# A nanobody against a DUF2470 domain-containing protein from Salinibacterium

Target sequence: MSTFSDDVVTAITNYMNTSQPGITLQIVRALGGVADAESATMTSFDEKRAVFTATVAGQESRVEVPWSHELHSRDEVRADLFLLYERATAAQGN

Starting nanobody (VHH) sequence: QVQLVESGGGLVQTGDSLRLSCAASGRTFSFLGIGWFRQAPGKERELVAAIDNLIDITYYADFAKGRFTISRDNAKNMLYLRMSSLKPEDTAVYYCAAITKFSPSIALEYYNYWGQGTQVTVSS

The site on the target comprised two helical surfaces. One presented Ile12, Tyr15, Met16, Ser19 and Ile23, along with the loop residue Gln20. The other presented Arg74, Asp75, Arg78, Ala79, Leu81, Phe82 and Tyr85. Residues are numbered sequentially along each chain, without an antibody numbering scheme.

Every structure and effect on binding described here is a computed estimate, and nothing was measured. Each mutant was built on the best design so far, called the working design, and compared with it. All mutations were in the nanobody.

## Around target Arg78, Tyr15 and Arg74

The p.Asp52Ser mutant was predicted to bind far worse than the starting design. Asp52, in CDR2, had formed a salt bridge with target Arg78, whereas the serine version gave no reliable model of the complex. Serine is shorter and uncharged, so the loss of the charge pair was the likely cause.

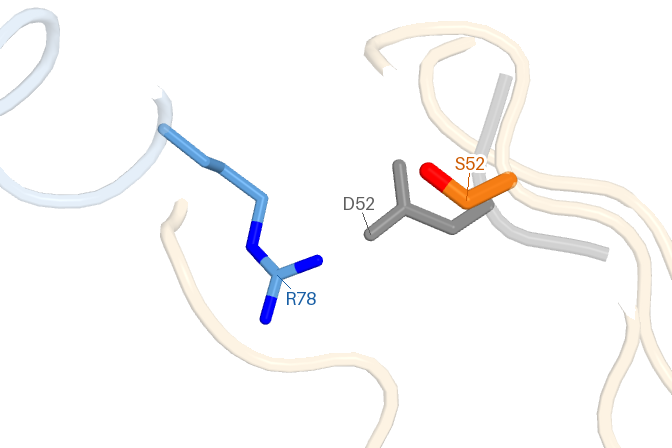
Close-up of p.Asp52Ser near target Arg78, with the old side chain in gray, the new one in orange and target residues in blue. Here and below, any dashes link polar atoms that lie close in one sampled model; a bond that most other predictions lack is treated as absent in the text.

In CDR1, p.Phe31Arg gave a mutant predicted to bind worse. Both side chains only grazed target Tyr15, but the nanobody's Asn53 stopped packing against that tyrosine. The phenylalanine may have helped position the neighboring loops in a way that a flexible, charged arginine could not.

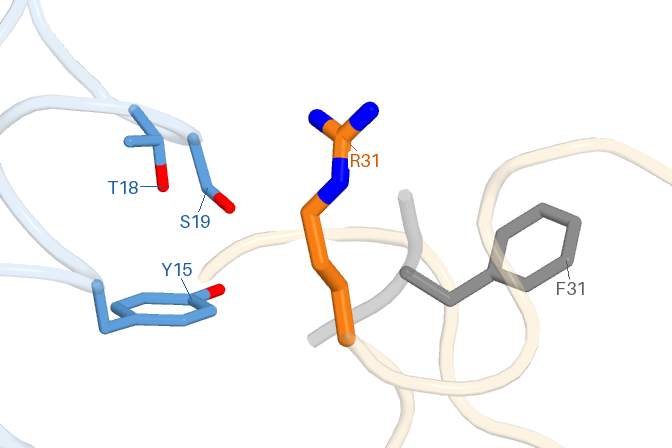
Close-up of p.Phe31Arg with target Tyr15, Thr18 and Ser19.

Next door, p.Ser30Gly left predicted binding about the same. Ser30 had lightly brushed target Ser19, and the glycine made a backbone hydrogen bond to it. The extra bond brought no clear benefit, and the starting sequence remained the working design.

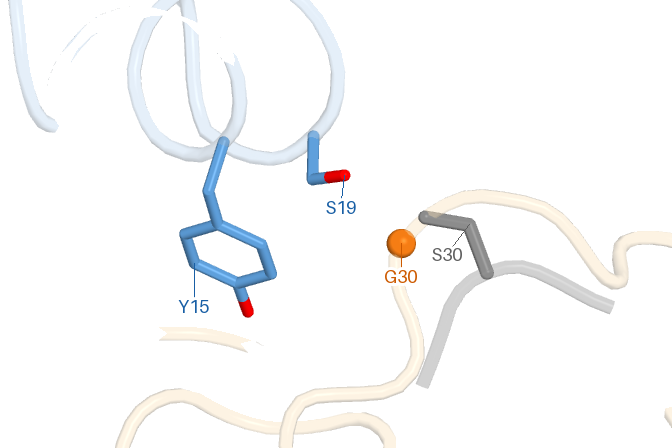
Close-up of p.Ser30Gly with target Tyr15 and Ser19.

A double mutant, p.Ile55Glu with p.Ile106Tyr, was predicted to bind far worse. Ile55 in CDR2 had packed against target Ile12 and Arg74, with a backbone hydrogen bond to the latter, while Ile106 in CDR3 had scarcely reached target Arg78. The mutant could not be placed on the target with confidence. A charge beside hydrophobic Ile12 could have been costly, as could the bulkier tyrosine, but their effects were not separated.

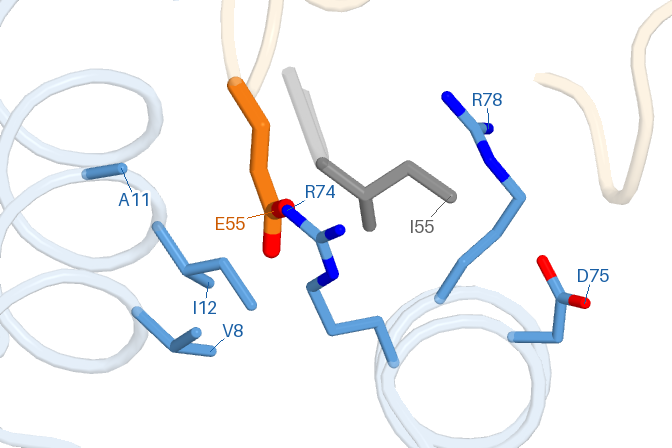
Close-up of p.Ile55Glu, laid onto the earlier design's pose, with target residues including Ile12, Arg74, Asp75 and Arg78.

## The Phe82 patch and the CDR2 loop

Combining p.Ile57Val with p.Phe102Met produced a mutant predicted to bind far better, and it became the working design. In CDR2, valine packed against target Arg74 as isoleucine had. In CDR3, Phe102 had lain against target Met16, Gln20, Ile23, Leu81, Phe82 and Tyr85, and methionine kept all but Gln20 and Leu81.

Backbone hydrogen bonds also appeared in CDR1, from Phe31 to target Tyr15 and from Leu32 to target Arg78. A flexible methionine may have fitted the hydrophobic patch more easily than a rigid ring and let CDR1 settle closer, although neither mutation was tested alone.

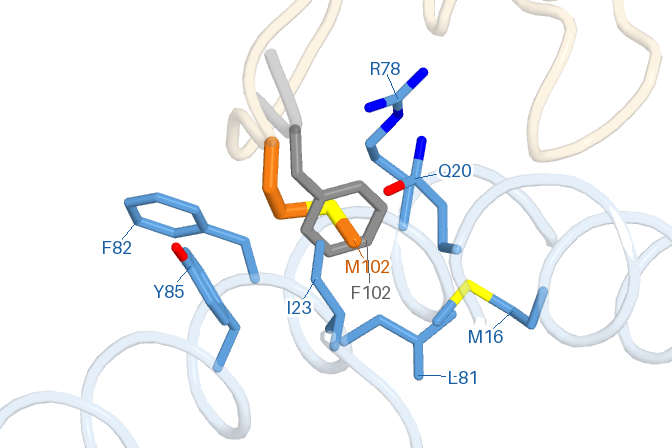
Close-up of p.Phe102Met with target residues including Met16, Ile23, Phe82 and Tyr85.

With p.Asn53Ile added, the nanobody was predicted to bind better still, and this mutation was carried forward too. By this stage Asn53 made only glancing contact with target Tyr15, whereas isoleucine packed against it. A nonpolar side chain probably suited the aromatic ring better than an amide did. The gain came even though Ile55 lost its packing on target Asp75 and Met102 lost target Met16.

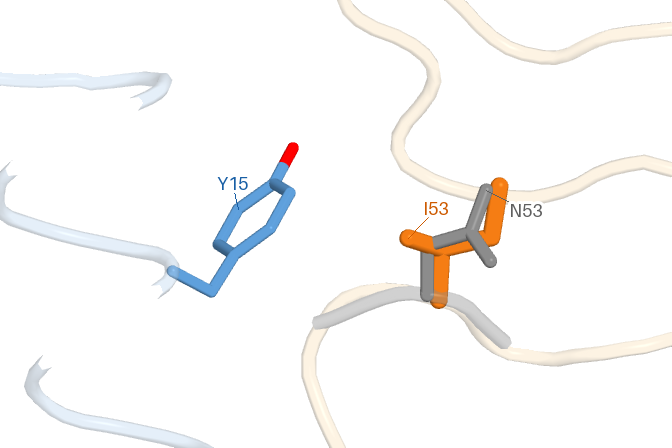
Close-up of p.Asn53Ile with target Tyr15.

At the same position, p.Ile53Phe was predicted to bind worse, so isoleucine stayed. Phenylalanine also packed on target Tyr15, and Met102 gained contact with target Leu81, so the contacts did not explain the decline. Perhaps the position suited a compact, branched hydrophobe better than a large ring.

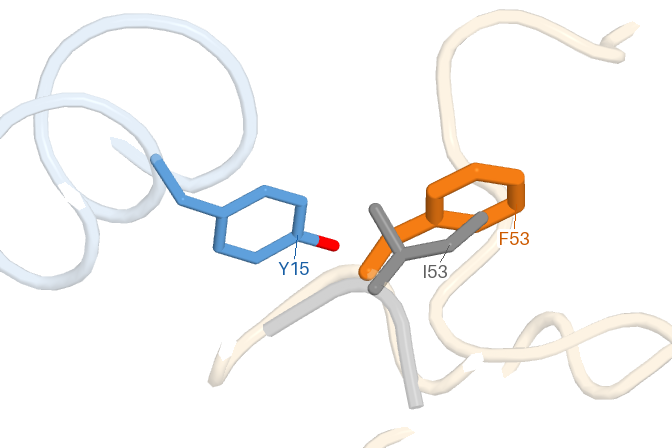
Close-up of p.Ile53Phe with target Tyr15.

The p.Ile55Leu mutant was predicted to bind far worse. Leucine retained the packing on target Ile12, Arg74 and Arg78 and the backbone hydrogen bond to Arg74, and it added Asp75. Its surroundings shifted, however: Leu54 traded target Met16 for Ile12, and the backbone hydrogen bonds from Leu32 to target Arg78 and from Asp56 to target Arg74 disappeared. Leucine and isoleucine differ only in where they branch, which suggested that the exact shape at position 55 helped seat the loop.

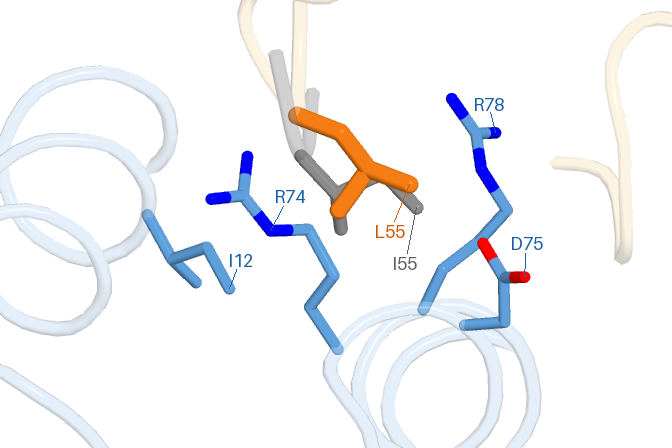
Close-up of p.Ile55Leu with target Ile12, Arg74, Asp75 and Arg78.

Far worse binding was also predicted for p.Asp52Gly. The salt bridge to target Arg78 was removed, and no dependable bound arrangement emerged. Glycine could also have loosened the loop, but the matching result with serine pointed to the missing carboxylate.

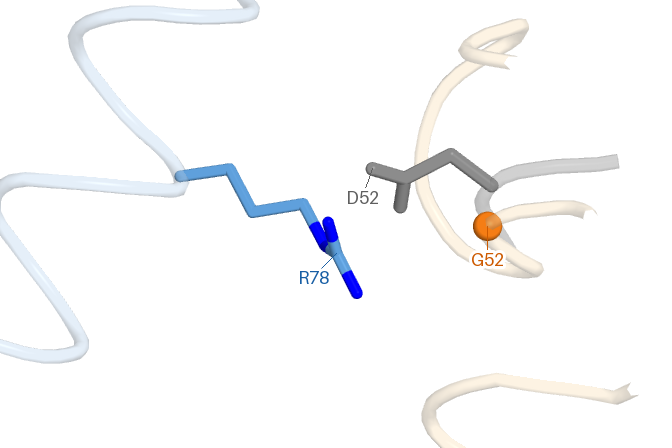
Close-up of p.Asp52Gly with target Arg78.

The CDR2 mutation p.Leu54Gly yielded a design predicted to bind worse. Leu54 had spanned both helical surfaces, packing on target Tyr15, Met16, Arg78 and Leu81, while glycine merely skimmed Ile12 and Tyr15. Met102 regained target Met16, but Leu32 lost its backbone hydrogen bond to target Arg78. Removing the side chain presumably left a hydrophobic space poorly filled.

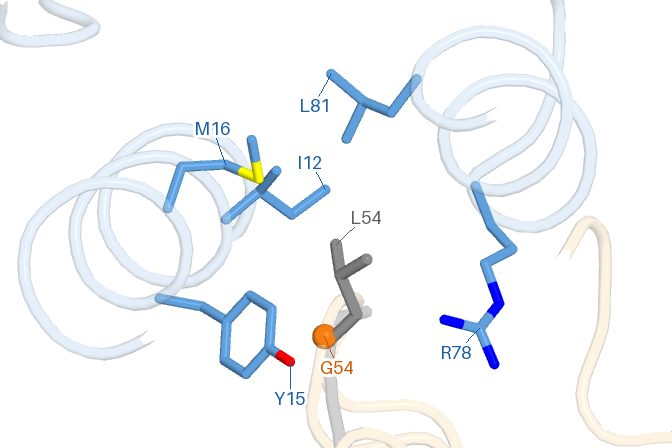
Close-up of p.Leu54Gly with target Ile12, Tyr15, Met16, Arg78 and Leu81.

## The flanking loops and the rim of the site

Together, p.Ser30Gly and p.Met102Ile gave a mutant predicted to bind far worse. Ser30 had been in slight contact with target Ser19 and Gln20, and glycine formed backbone hydrogen bonds to Tyr15 and Gln20. Ile102 packed on target Ile23, Phe82 and Tyr85, just as methionine had. New packing even appeared between Asp52 and target Arg78, and between Ile55 and target Asp75.

These contacts offered no explanation for the drop. Since p.Ser30Gly had been neutral earlier, the stiffer, branched residue at 102 was the likelier cause, though that earlier test used a different background.

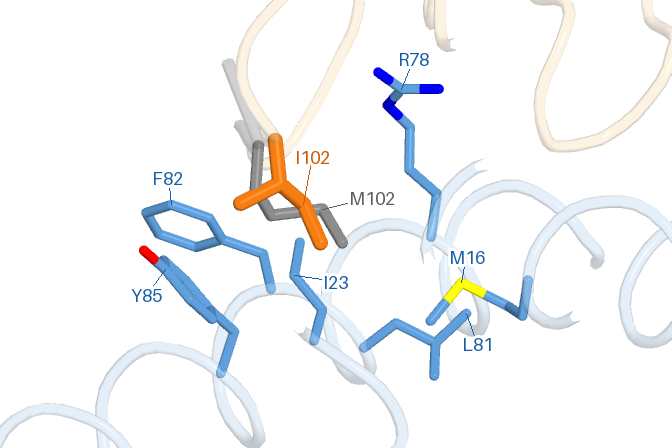
Close-up of p.Met102Ile with target residues including Ile23, Phe82 and Tyr85.

The mutant carrying p.Leu32Val and p.Ile53Asn was predicted to bind far worse. Leu32 had packed on target Tyr15 and Arg78 and made a backbone hydrogen bond to Arg78. The shorter valine only brushed those residues and Gln20, while the restored Asn53 still packed on Tyr15. Leu54 lost target Met16, although Asp52 gained packing on target Arg78 and Met102 on target Leu81. Both mutations reduced the nonpolar surface beside Tyr15, and both may have contributed.

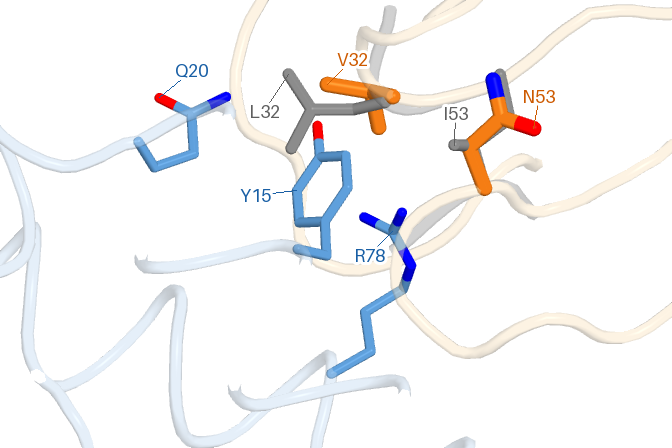
Close-up of p.Leu32Val and p.Ile53Asn with target Tyr15, Gln20 and Arg78.

For p.Ser105Tyr, in CDR3, the prediction was again far worse binding. Ser105 had hardly contacted target Arg78, yet with tyrosine there the complex could not be modelled convincingly. The large ring may have crowded the region around the arginine or changed the shape of the loop. Slight contact evidently did not guarantee spare room.

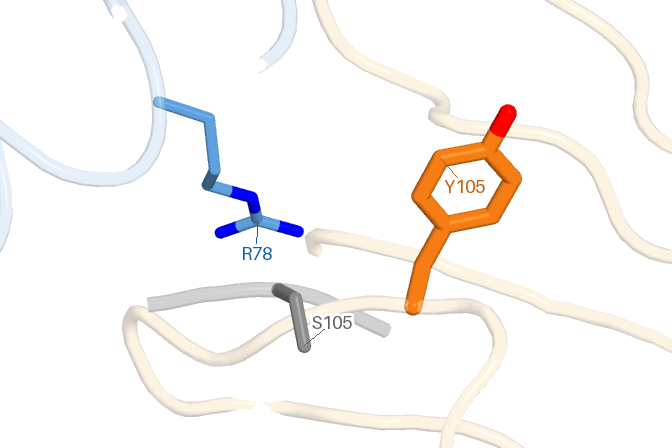
Close-up of p.Ser105Tyr, laid onto the earlier design's pose, with target Arg78.

A mutant pairing p.Phe29Met with p.Val57Ile was predicted to bind better and became the working design. Phe29 in CDR1 had made no consistent contact with the target, whereas Met29 formed a backbone hydrogen bond to target Ser19. Position 57 returned to its original isoleucine and continued to pack on target Arg74. Asp52 gained packing on target Arg78, and Ile55 on target Asp75.

Methionine may have let the CDR1 backbone approach the target, or the larger isoleucine may have firmed up CDR2. The benefit could not be assigned to either mutation alone.

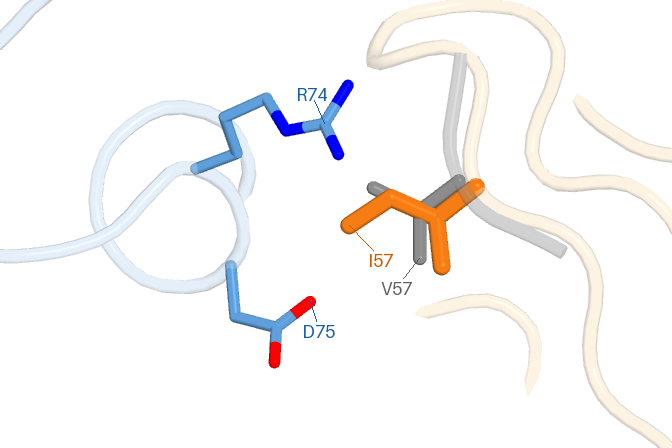
Close-up of p.Val57Ile with target Arg74 and Asp75.

Introducing p.Leu32His and p.Ile106Leu led to a design predicted to bind far worse. Histidine kept the backbone hydrogen bond to target Arg78, but replaced leucine's packing on target Tyr15 with hydrogen bonds to Tyr15 and Gln20 and packing on Gln20. Position 106 remained at the fringe of Arg78. Ser30 lost its backbone hydrogen bond to target Gln20, and Ile55 lost target Asp75. The new polar contacts may have been a poor exchange for hydrophobic packing, though Leu106 could also have contributed.

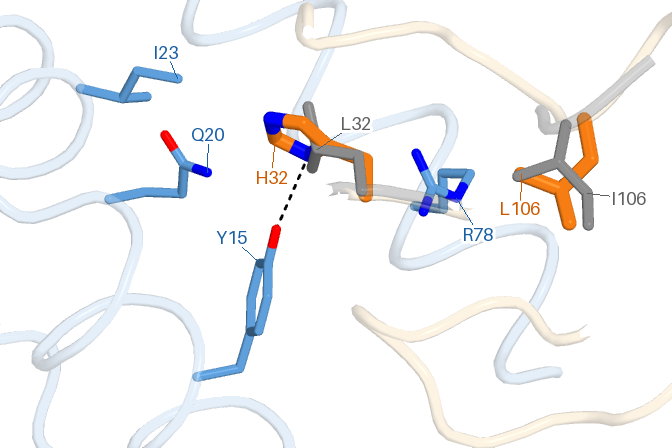
Close-up of p.Leu32His and p.Ile106Leu with target Tyr15, Gln20, Ile23 and Arg78.

When p.Ile55Glu was combined with p.Pro104Tyr, the mutant was predicted to bind far worse. Ile55 had packed on target Ile12, Arg74, Asp75 and Arg78, with its backbone hydrogen bond to Arg74, and Pro104 in CDR3 had rested against target Phe82. No trustworthy pose was found for the mutant. Despite the nearby arginines, glutamate would have put a negative charge close to Ile12 and Asp75. Replacing proline could also have reshaped CDR3, so the cause remained unresolved.

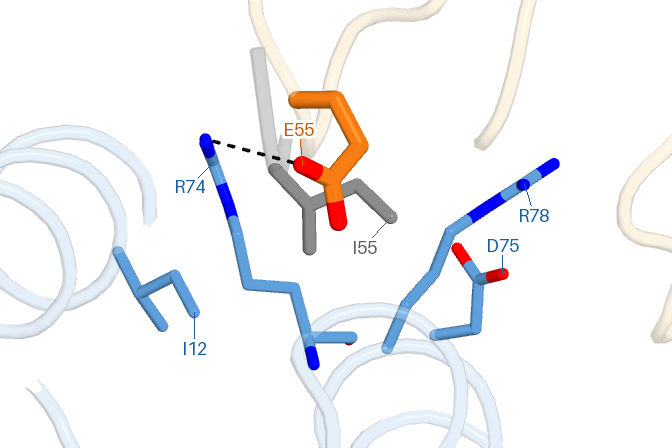
Close-up of p.Ile55Glu with target Ile12, Arg74, Asp75 and Arg78.

On its own, p.Leu32Val was predicted to bind worse. Valine preserved the backbone hydrogen bond to target Arg78 but no longer packed on target Tyr15. Also lost were the backbone hydrogen bond from Ser30 to target Gln20, the packing of Leu54 on target Met16 and a hydrogen bond from Ser103 to target Arg78. This isolated change suggested that leucine's reach to Tyr15 helped hold the surrounding contacts in place.

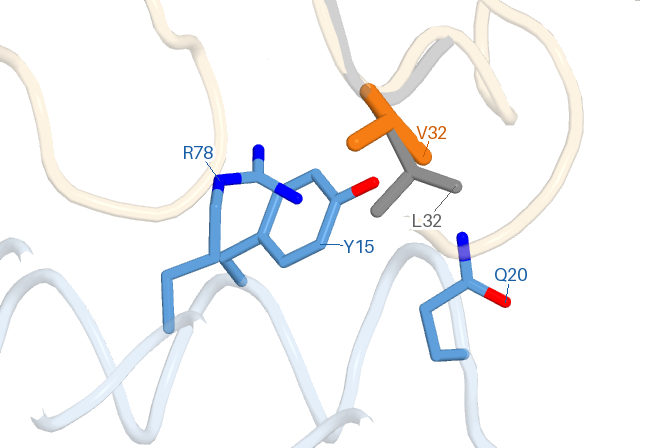
Close-up of p.Leu32Val with target Tyr15, Gln20 and Arg78.

The combination of p.Phe31Ile and p.Ser105Ile was predicted to bind far worse. Phe31 had made a backbone hydrogen bond to target Tyr15, and Ser105 had lain at the edge of target Arg78. The mutant had no confidently modelled binding mode from which to read new contacts. Earlier single mutations at both positions had been unfavorable, so either change could have been responsible.

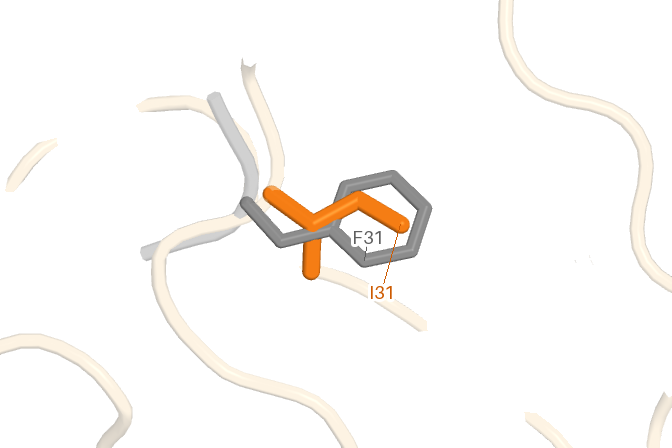
Close-up of p.Phe31Ile, laid onto the earlier design's pose, with no target residue close enough to be drawn.

## The whole interface

The best design overall differed from the start by p.Phe29Met, p.Asn53Ile and p.Phe102Met, position 57 having returned to isoleucine. It was predicted to bind far better than the starting nanobody, and its interface was modelled with confidence.

Final sequence: QVQLVESGGGLVQTGDSLRLSCAASGRTMSFLGIGWFRQAPGKERELVAAIDILIDITYYADFAKGRFTISRDNAKNMLYLRMSSLKPEDTAVYYCAAITKMSPSIALEYYNYWGQGTQVTVSS

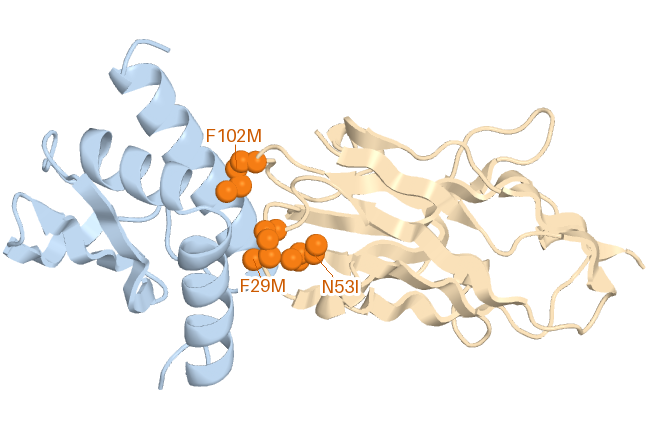
The whole final complex, with the target in pale blue, the nanobody in pale orange and the side chains that differ from the start as orange spheres.

The predictions favored a binder that paired target Arg78 with an acidic side chain and surrounded that pair with closely fitted hydrophobic residues. Asp52 supplied the charge, while Leu32 and Ser103 added hydrogen bonds to the same arginine. Target Tyr15 was best served by medium-sized aliphatic side chains at Leu32, Ile53 and Leu54, the last also reaching target Met16 and Leu81.

Toward target Ile12 and Arg74, the predictions favored isoleucine specifically at 55, with isoleucine or valine present at 57 in the improved designs. The target's Ile23, Phe82 and Tyr85 patch appeared to suit a flexible methionine at 102, with Pro104 alongside, though that evidence came from double mutants. At the rim, Met29, Ser30 and Phe31 made backbone hydrogen bonds to target Ser19, Gln20 and Tyr15, respectively.

The predictions argued against removing the charge at 52, shortening 32 or 54, placing an aromatic ring at 53, changing the shape of 55, replacing Phe31 with arginine or adding bulk at 105. Extra contacts alone were an unreliable guide, and the favored designs kept the salt bridge and the packing around it intact.